# Shaping a nanobody against a DUF3237 domain protein

The target is a DUF3237 domain protein from the leotiomyceta group of fungi. The site considered here comprises a short helix, the largely hydrophobic strands beside it, and the surrounding loops.

Target sequence: MAGFPSLKPAFTVRVAVDAPFPVGSHHRKAPLVVVPMVGGTVISEPGFTPALNAKFEGIGNDYIRNDPDGKYMRLNAHGVVKTDDDALIYIHYQGTVNLTEGVVKALSGQAGDAETPYGDSFTSFNIETGDERYKDLENGVFVGQGHFVTKTGEKAIVEYKVSQVVLG

Starting nanobody sequence: QVQLQESGGGLVQAGGSLRLSCAASGTDFAIYVNGWYRQAPGKQREWVAGIFGGNKKFYADFVKGRFTISRDNAKNTVFLQMNSLKPEDTAVYYCNRTLLLGLDGKDPWGKGTQVTVSS

Modelled complex:
């Protein structure tokens, strides 16, 4: 082994988002935009343990900072999911979105129905739960890549394919 | 309060040029995408161009190479330089703004500015 870790498919996260709150910032150059997370799912890939079949519970928020030059937005998202067997799981992810021309057109409604390519958003995931059935999720290191799905008149969906960092 | 006011329209001969201005006071250009739109008589309003961030610019195919969008951050003003104008560019031109992830909502449209291109 060369000492570099490997990645193993773990779960897919889909988040439905609602209209942003453009809070701004008086003292920072990277303004704050808070994006409500109003739905979505977390579903494990085949072979991943523990198996996950969960829906977002309540309302989360992504506390996004836009770089002043418009090249990246910096994600900081917090939410809770509830499994089909009633466990509550906290999900936190941080990362970046490369604001390419295609991403900006999709996210501003200028692309109509669109699905951006993977490769523009990368995130890390932290997971917490008090439920014994899912406790091993707390010990994993998880990273994802994402893309956006937009449809005119519908809430935007961000989808992350998440992998567990494992022995290389 | 956000106030978007269009100006700079007029009558011009085919092949000529005009520069439209959009007064965008109160717009944080780091979080809003500013856009130009147009509506010809009997047609739906259509997107023309957009600008975001430092210098990220986008154009509809029917104006590519002829129109240039730009922004003066100090004056809170967005511009549309229209060159090589054709009679089919005749329309009322509007500016507006959107947020990234802002769904399909927009601020109320202004009065616009009339551009008329004679043959």
């Amino acid at each position: 082994m060369a000492g570099f870790p490997s990645l193993k498919p773990a779960f897919t996260v889909r988040v439905a988002v609602d209209a942003p709150f453009p809070v701004g910032s008086h003292h920072r150059k990277a303004p704050l935009v808070v994006v409500p997370m109003v739905g979505g799912t977390v579903i494990s890939e085949p072979g991943f343990t523990p198996a996950l079949n969960a829906k977002f519970e309540g309302i989360g928020n992504d506390y996004i900072r836009n770089d002043p030059d418009g090249k990246y937005m910096r994600l900081n998202a917090h939410g809770v999911v509830k499994t089909d067997d009633d466990a509550l799981i906290y999900i936190h992810y941080q990362g970046t979105v490369n604001l390419t021309e295609g991403v900006v057109k999709a996210l501003s409604g200028q692309a109509g129905d669109a699905e951006t390519p993977y490769g523009d958003s990368f995130t890390s995931f932290n997971i917490e739960t008090g439920d014994e059935r899912y406790k091993d999720l707390e010990n994993g290191v998880f990273v994802g890549q994402g893309h956006f799905v937009t449809k005119t008149g519908e809430k935007a969906i961000v989808e992350y394919k998440v992998s567990q960092v494992v022995l290389g | 309060q956000v106030q978007l006011q269009e100006s700079g329209g007029g009558l011009v001969q085919a092949g000529g040029s005009l520069r439209l201005s959009c007064a965008a006071s109160g717009t944080d250009f780091a979080i809003y995408v500013n856009g130009w739109y147009r509506q010809a008589p009997g047609k739906q309003r259509e997107w023309v161009a957009g600008i975001f961030g430092g210098n990220k610019k986008f154009y509809a195919d029917f104006v590519k190479g002829r129109f240039t969008i730009s922004r003066d951050n100090a004056k809170n003003t967005v511009f549309l330089q229209m060159n090589s104008l054709k009679p089919e560019d005749t329309a009322v031109y509007y500016c507006n703004r959107t947020l990234l992830l802002g769904l399909d909502g927009k601020d109320p449209w202004g009065k616009g500015t009339q551009v008329t291109v004679s043959s």

Residues are numbered sequentially along each chain, not by an antibody scheme. All structures and outcomes are computed rather than measured, so real binding may differ.

In the starting model, the binder's CDR1 lies against target P22, P31 and N66. CDR2 reaches from target D69 to helix residues E101, V104 and K105, while CDR3 meets target V35, L107 and F148. Each trial modifies the best design so far and is compared with it.

## The CDR loops around the target helix

Trial 1 makes L100F, L103I and D104S, and the model predicts impaired binding. Binder F100 keeps the leucine's partners and adds target M73, I103 settles against target T150 and A156, and position 104 makes no lasting contact either way. However, binder L101 loses target F148. The larger ring may displace its neighbor, although no substitution is tested alone.

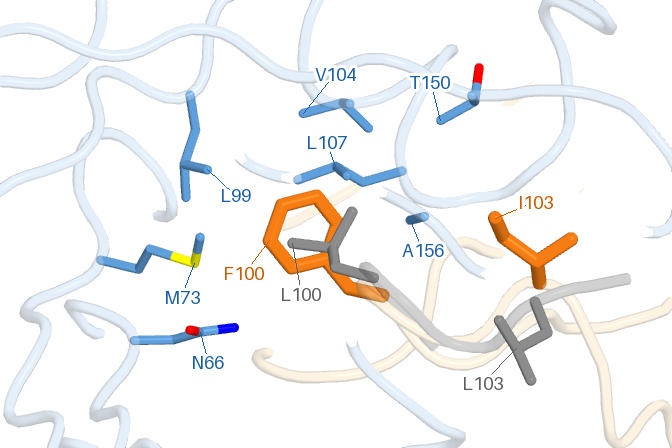
L100F and L103I near target M73, L107 and T150, with old side chains in gray, new ones in orange and target residues in blue. The close-ups each come from a single predicted structure, whose polar contacts are dashed; the text follows the consensus of the predictions, so the two can differ.

Trial 2 combines A30N, V33P, L100P and D104F, and the computed outcome is a greatly destabilized complex. The nanobody can no longer be placed reliably. Previously, binder V33 touched target S108, and binder L100 lay against target L99, V104 and L107. Proline restricts the backbone and removes its amide hydrogen, so distorted loops are a plausible cause.

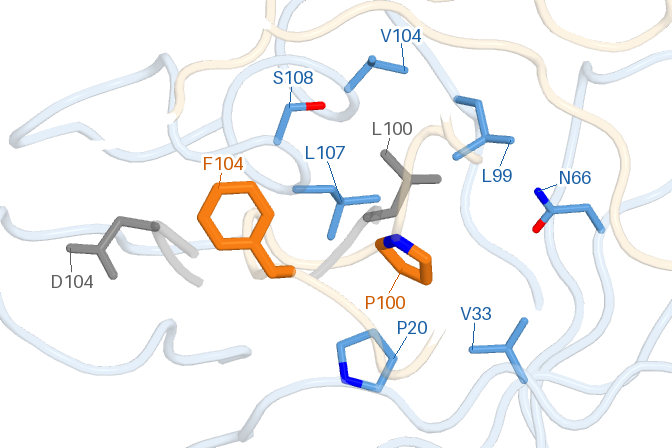
L100P and D104F, shown with target L99, V104, L107 and S108.

In trial 3, A30M, V33R, F52L and F58W appear to compromise predicted binding severely. No dependable arrangement emerges to show what becomes of the contacts between binder F52 and F58 and target V104. Three of the substitutions add bulk at the interface, which suggests crowding without establishing it.

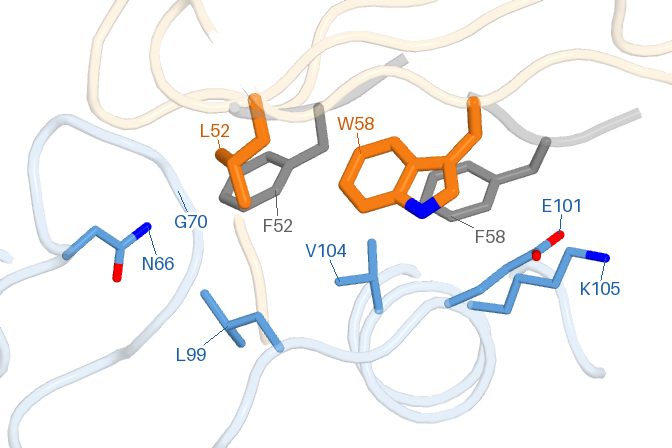
F52L and F58W, shown with target G70, L99, E101 and V104.

## The CDR2 turn

In trial 4, the G54Y form is predicted to perform on a par with the best design so far. Tyrosine preserves the glycine's backbone hydrogen bond to target D69 and also rests against target P68 and D69. The added contact brings no evident benefit, and glycine stays.

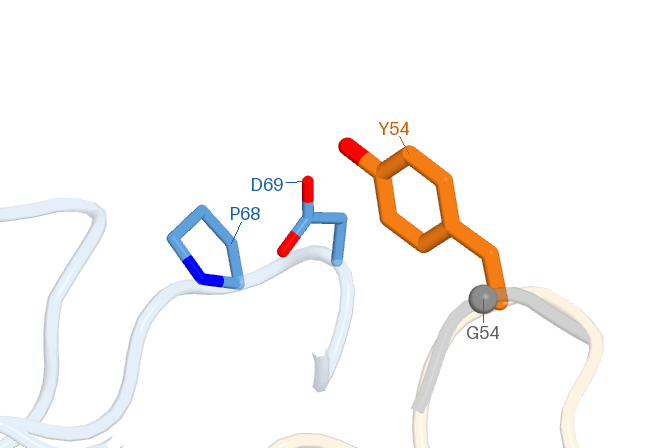
G54Y beside target P68 and D69.

For G54E, in trial 5, the model predicts essentially unaltered binding. Glutamate touches target D69 and retains the same backbone bond, but it is not carried forward. Since glycine, tyrosine and glutamate fare alike, this position probably acts mainly through its main chain.

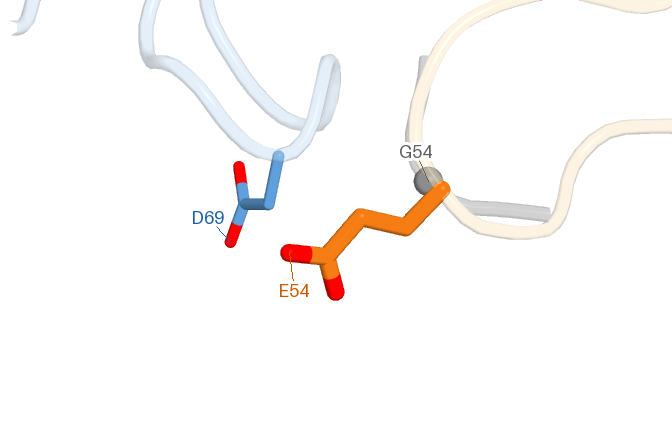
G54E beside target D69.

## The CDR3 tip

Trial 6 introduces G102D, which stabilizes the modelled complex. Glycine only grazes target P20 and L107, whereas aspartate sits against target A19 and P20. Binder L100 also gains target M73, and binder A30 gains target P68. No salt bridge appears, so the benefit may come from closer fit and a less flexible loop. G102D is carried forward.

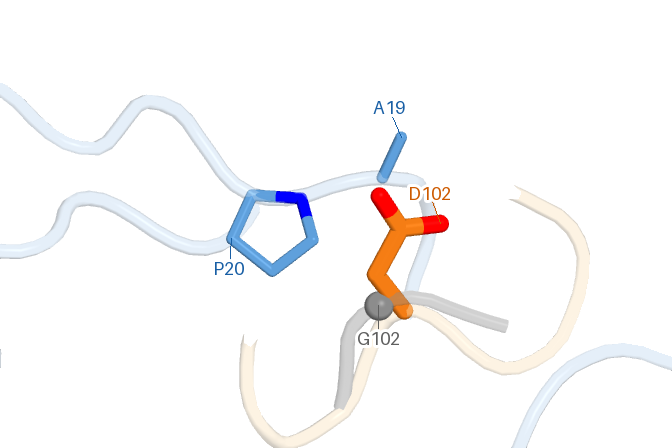
G102D beside target A19 and P20.

## The CDR2 face and neighboring CDR3

In trial 7, N55E, K56R and F58V appear to boost predicted binding. Binder N55 had no stable partner, but E55 forms a salt bridge with target K71 and a backbone hydrogen bond with target D69, despite that residue's like charge. Binder R56 preserves the bond to the backbone of target L99 and lies along target G70, T100 and V104. The smaller V58 reaches the same helix residues as phenylalanine did.

New backbone bonds also link binder G54 to target P68 and binder Y59 to target E101, while a few packing contacts lapse. The charge pair is an attractive explanation, but the gain belongs to the group, and all three substitutions are kept.

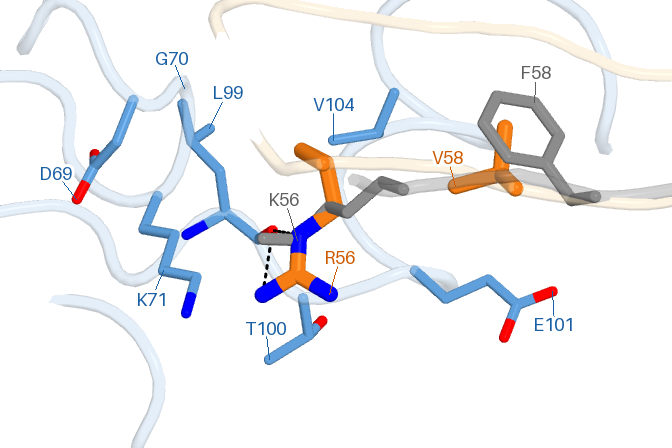
K56R and F58V, shown with target G70, L99, T100, E101 and V104.

In trial 8, the form carrying F52Q, R56E, L100Y and L101V is predicted to perform far worse than the best design so far. The model finds no trustworthy placement, so contacts cannot explain the result. Chemically, the set reverses a CDR2 charge and makes three hydrophobic contact residues more polar or smaller, which could loosen both loops.

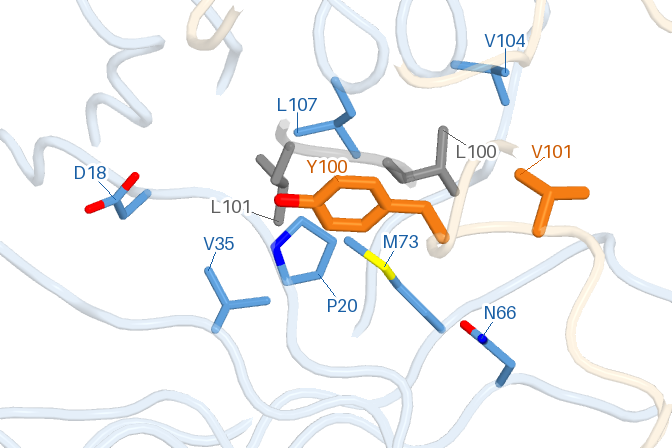
L100Y and L101V, shown with target V35, M73, V104 and L107.

Trial 9 makes F52L, R56K and V58R, and the model predicts greatly impaired binding. Binder L52 retains target G70 but loses target N66 and L99, while K56 still bonds to the backbone of target L99. Binder R58 keeps target E101 but gives up target V104 and K105, perhaps because arginine suits neither a hydrophobic neighbor nor a positive one. Elsewhere, binder A30 and G54 lose hydrogen bonds to target N66 and D69, respectively.

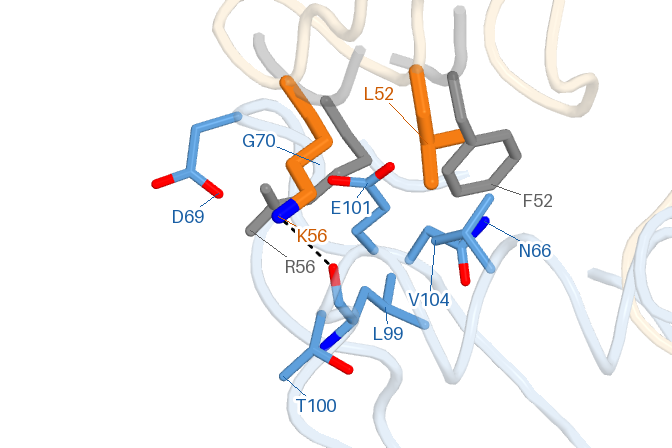
R56K and F52L, shown with target N66, D69, G70 and L99.

Trial 10 introduces L103M, which leaves the computed stability of the complex about the same. Methionine meets target L107, T150 and A156 just as leucine does, consistent with an exchange between similarly sized hydrophobic side chains. Leucine stays.

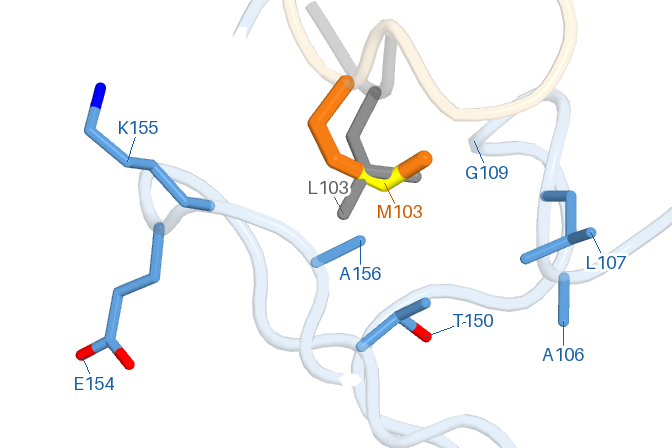
L103M near target L107, T150 and A156.

In trial 11, Y59W, L101S and L103T appear to compromise predicted binding. Binder S101 keeps the backbone bond to target L107 but loses the leucine's packing against target V17, V35, L107 and F148. Binder T103 trades the former partners of L103 for target G109, and W59 loses the backbone bond to target E101. Small polar side chains probably cover this hydrophobic surface poorly, although the CDR2 change may contribute.

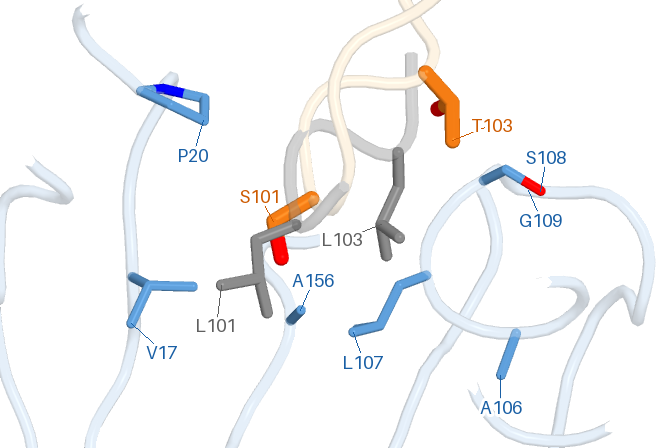
L101S and L103T, shown with target V17, L107, G109 and A156.

In trial 12, the F52L form is predicted to perform about as well as the best design so far. Leucine again retains only target G70, while binder V33 gains target V104 and binder R56 loses target T100. Phenylalanine stays, but its ring seems dispensable. The large loss in trial 9 therefore probably arises from the other substitutions or from the combination.

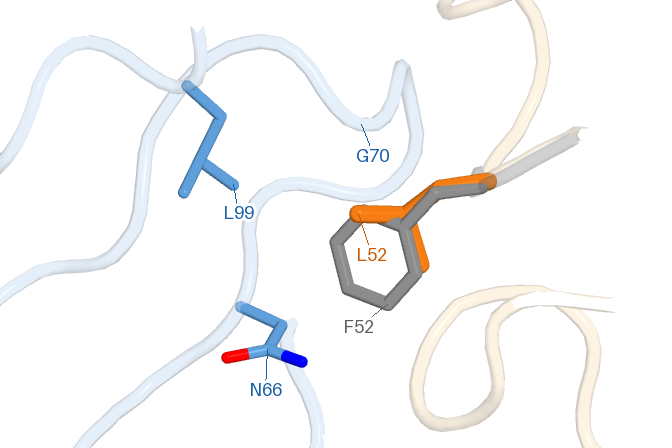
F52L, shown with target N66, G70 and L99.

## CDR3 and the target strands

For L101K, in trial 13, the model predicts severely impaired binding. Lysine still touches target V17 and L107, but it loses target V35 and F148 along with the backbone bond to L107. Binder L103 also parts from target A156. This single substitution isolates the importance of position 101, where the likely penalty is placing a charge in a hydrophobic pocket.

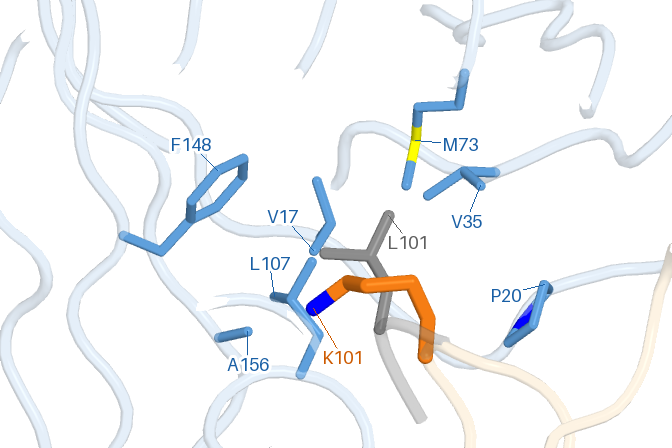
L101K, shown with target V17, V35, L107 and F148.

Trial 14 combines V58I, L101I and D102T, and the computed outcome is a less stable complex. Binder I58 keeps the valine's partners. Binder I101 meets target M73 and L107 but no longer reaches target V17, V35 or F148. The backbone bond to target L107 passes to binder T102, which leaves target A19 and P20, and binder Y37 loses its bond to target Q110. Adjacent beta-branched residues may force CDR3 into a less suitable shape.

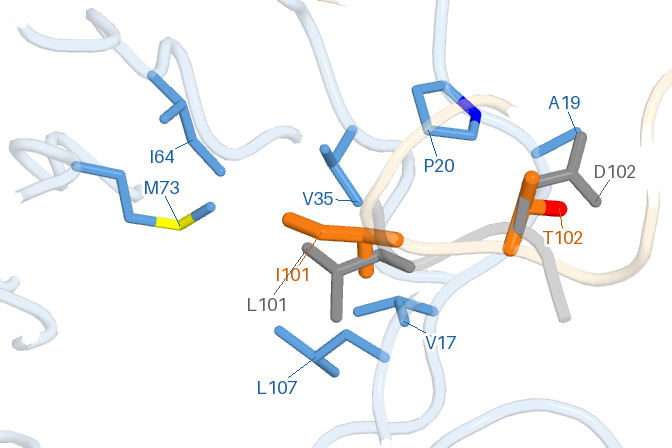
L101I and D102T, shown with target V17, A19, P20, M73 and L107.

In trial 15, G54E, T98I, L101F and L103I appear to strengthen predicted binding. Binder F101 retains all the leucine's contacts, including the backbone bond, and adds target M73. Binder I98 rests against target S108, which threonine only brushed, and I103 exchanges target A156 for G109. Binder E54 keeps the backbone bond to target P68 but not to D69, and binder D104 gains a bond to the backbone of target G153.

Fuller hydrophobic packing is a reasonable explanation, especially as G54E was neutral alone, but no single substitution can take the credit. All four are carried forward.

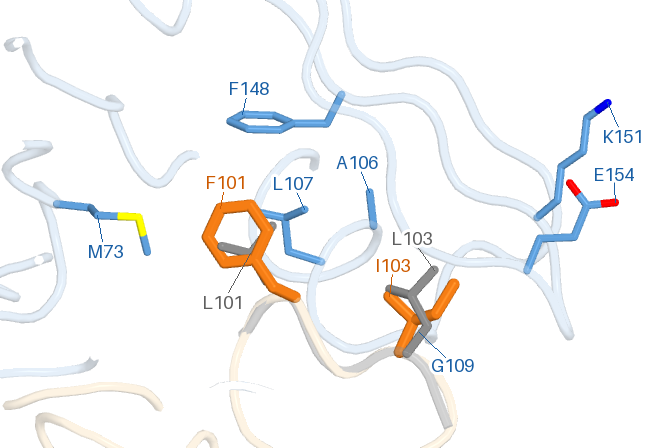
L101F and L103I, shown with target M73, L107, G109 and F148.

## The CDR1 and CDR2 edges

In trial 16, the form carrying D28Y, E55R and V58F is predicted to perform far worse than the best design so far. Binder R55 replaces the salt bridge to target K71 with a close pairing of positive charges. Binder Y28 lies against target G24 and P31, where aspartate made little contact, while nearby A30 loses its bond to target N66. Binder F58 exchanges target K105 for T100. Charge repulsion is a likely contributor, though it is not isolated.

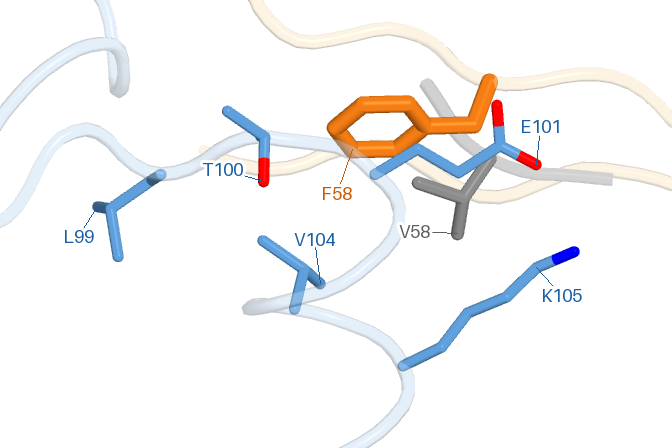
V58F, shown with target T100, E101, V104 and K105.

## The whole interface

The best design overall comes from trial 15 and carries G54E, N55E, K56R, F58V, T98I, L101F, G102D and L103I. It is predicted to bind far better than the starting nanobody, and its interface is modelled with confidence.

Final sequence: QVQLQESGGGLVQAGGSLRLSCAASGTDFAIYVNGWYRQAPGKQREWVAGIFGEERKVYADFVKGRFTISRDNAKNTVFLQMNSLKPEDTAVYYCNRILLFDIDGKDPWGKGTQVTVSS

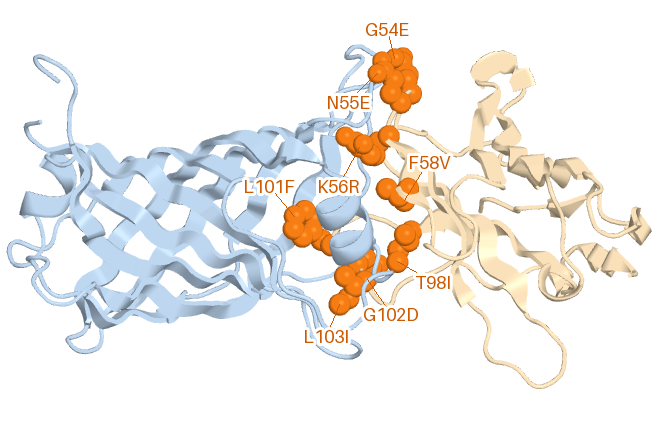
The final complex, with the target in pale blue, the binder in pale orange and side chains that differ from the start as orange spheres.

The predictions favor a hydrophobic CDR3 centered on binder position 101, where leucine or phenylalanine reaches target V17, V35 and F148 while the backbone bonds to target L107. Binder L100 and hydrophobic residues at 98 and 103 flank this anchor, and aspartate is preferred to glycine at 102. In CDR2, the favored combination is E55 facing target K71, R56 bonding to the backbone of target L99, and V58 against the helix. Binder position 54 tolerates varied side chains, while 52 accepts leucine and 103 accepts methionine.

The clearest thing to avoid is lysine at binder position 101. With less certainty, because they occur only in combinations, the predictions also disfavor small or beta-branched residues at 101, proline or aromatic residues at 100, and arginine at 55 or 58.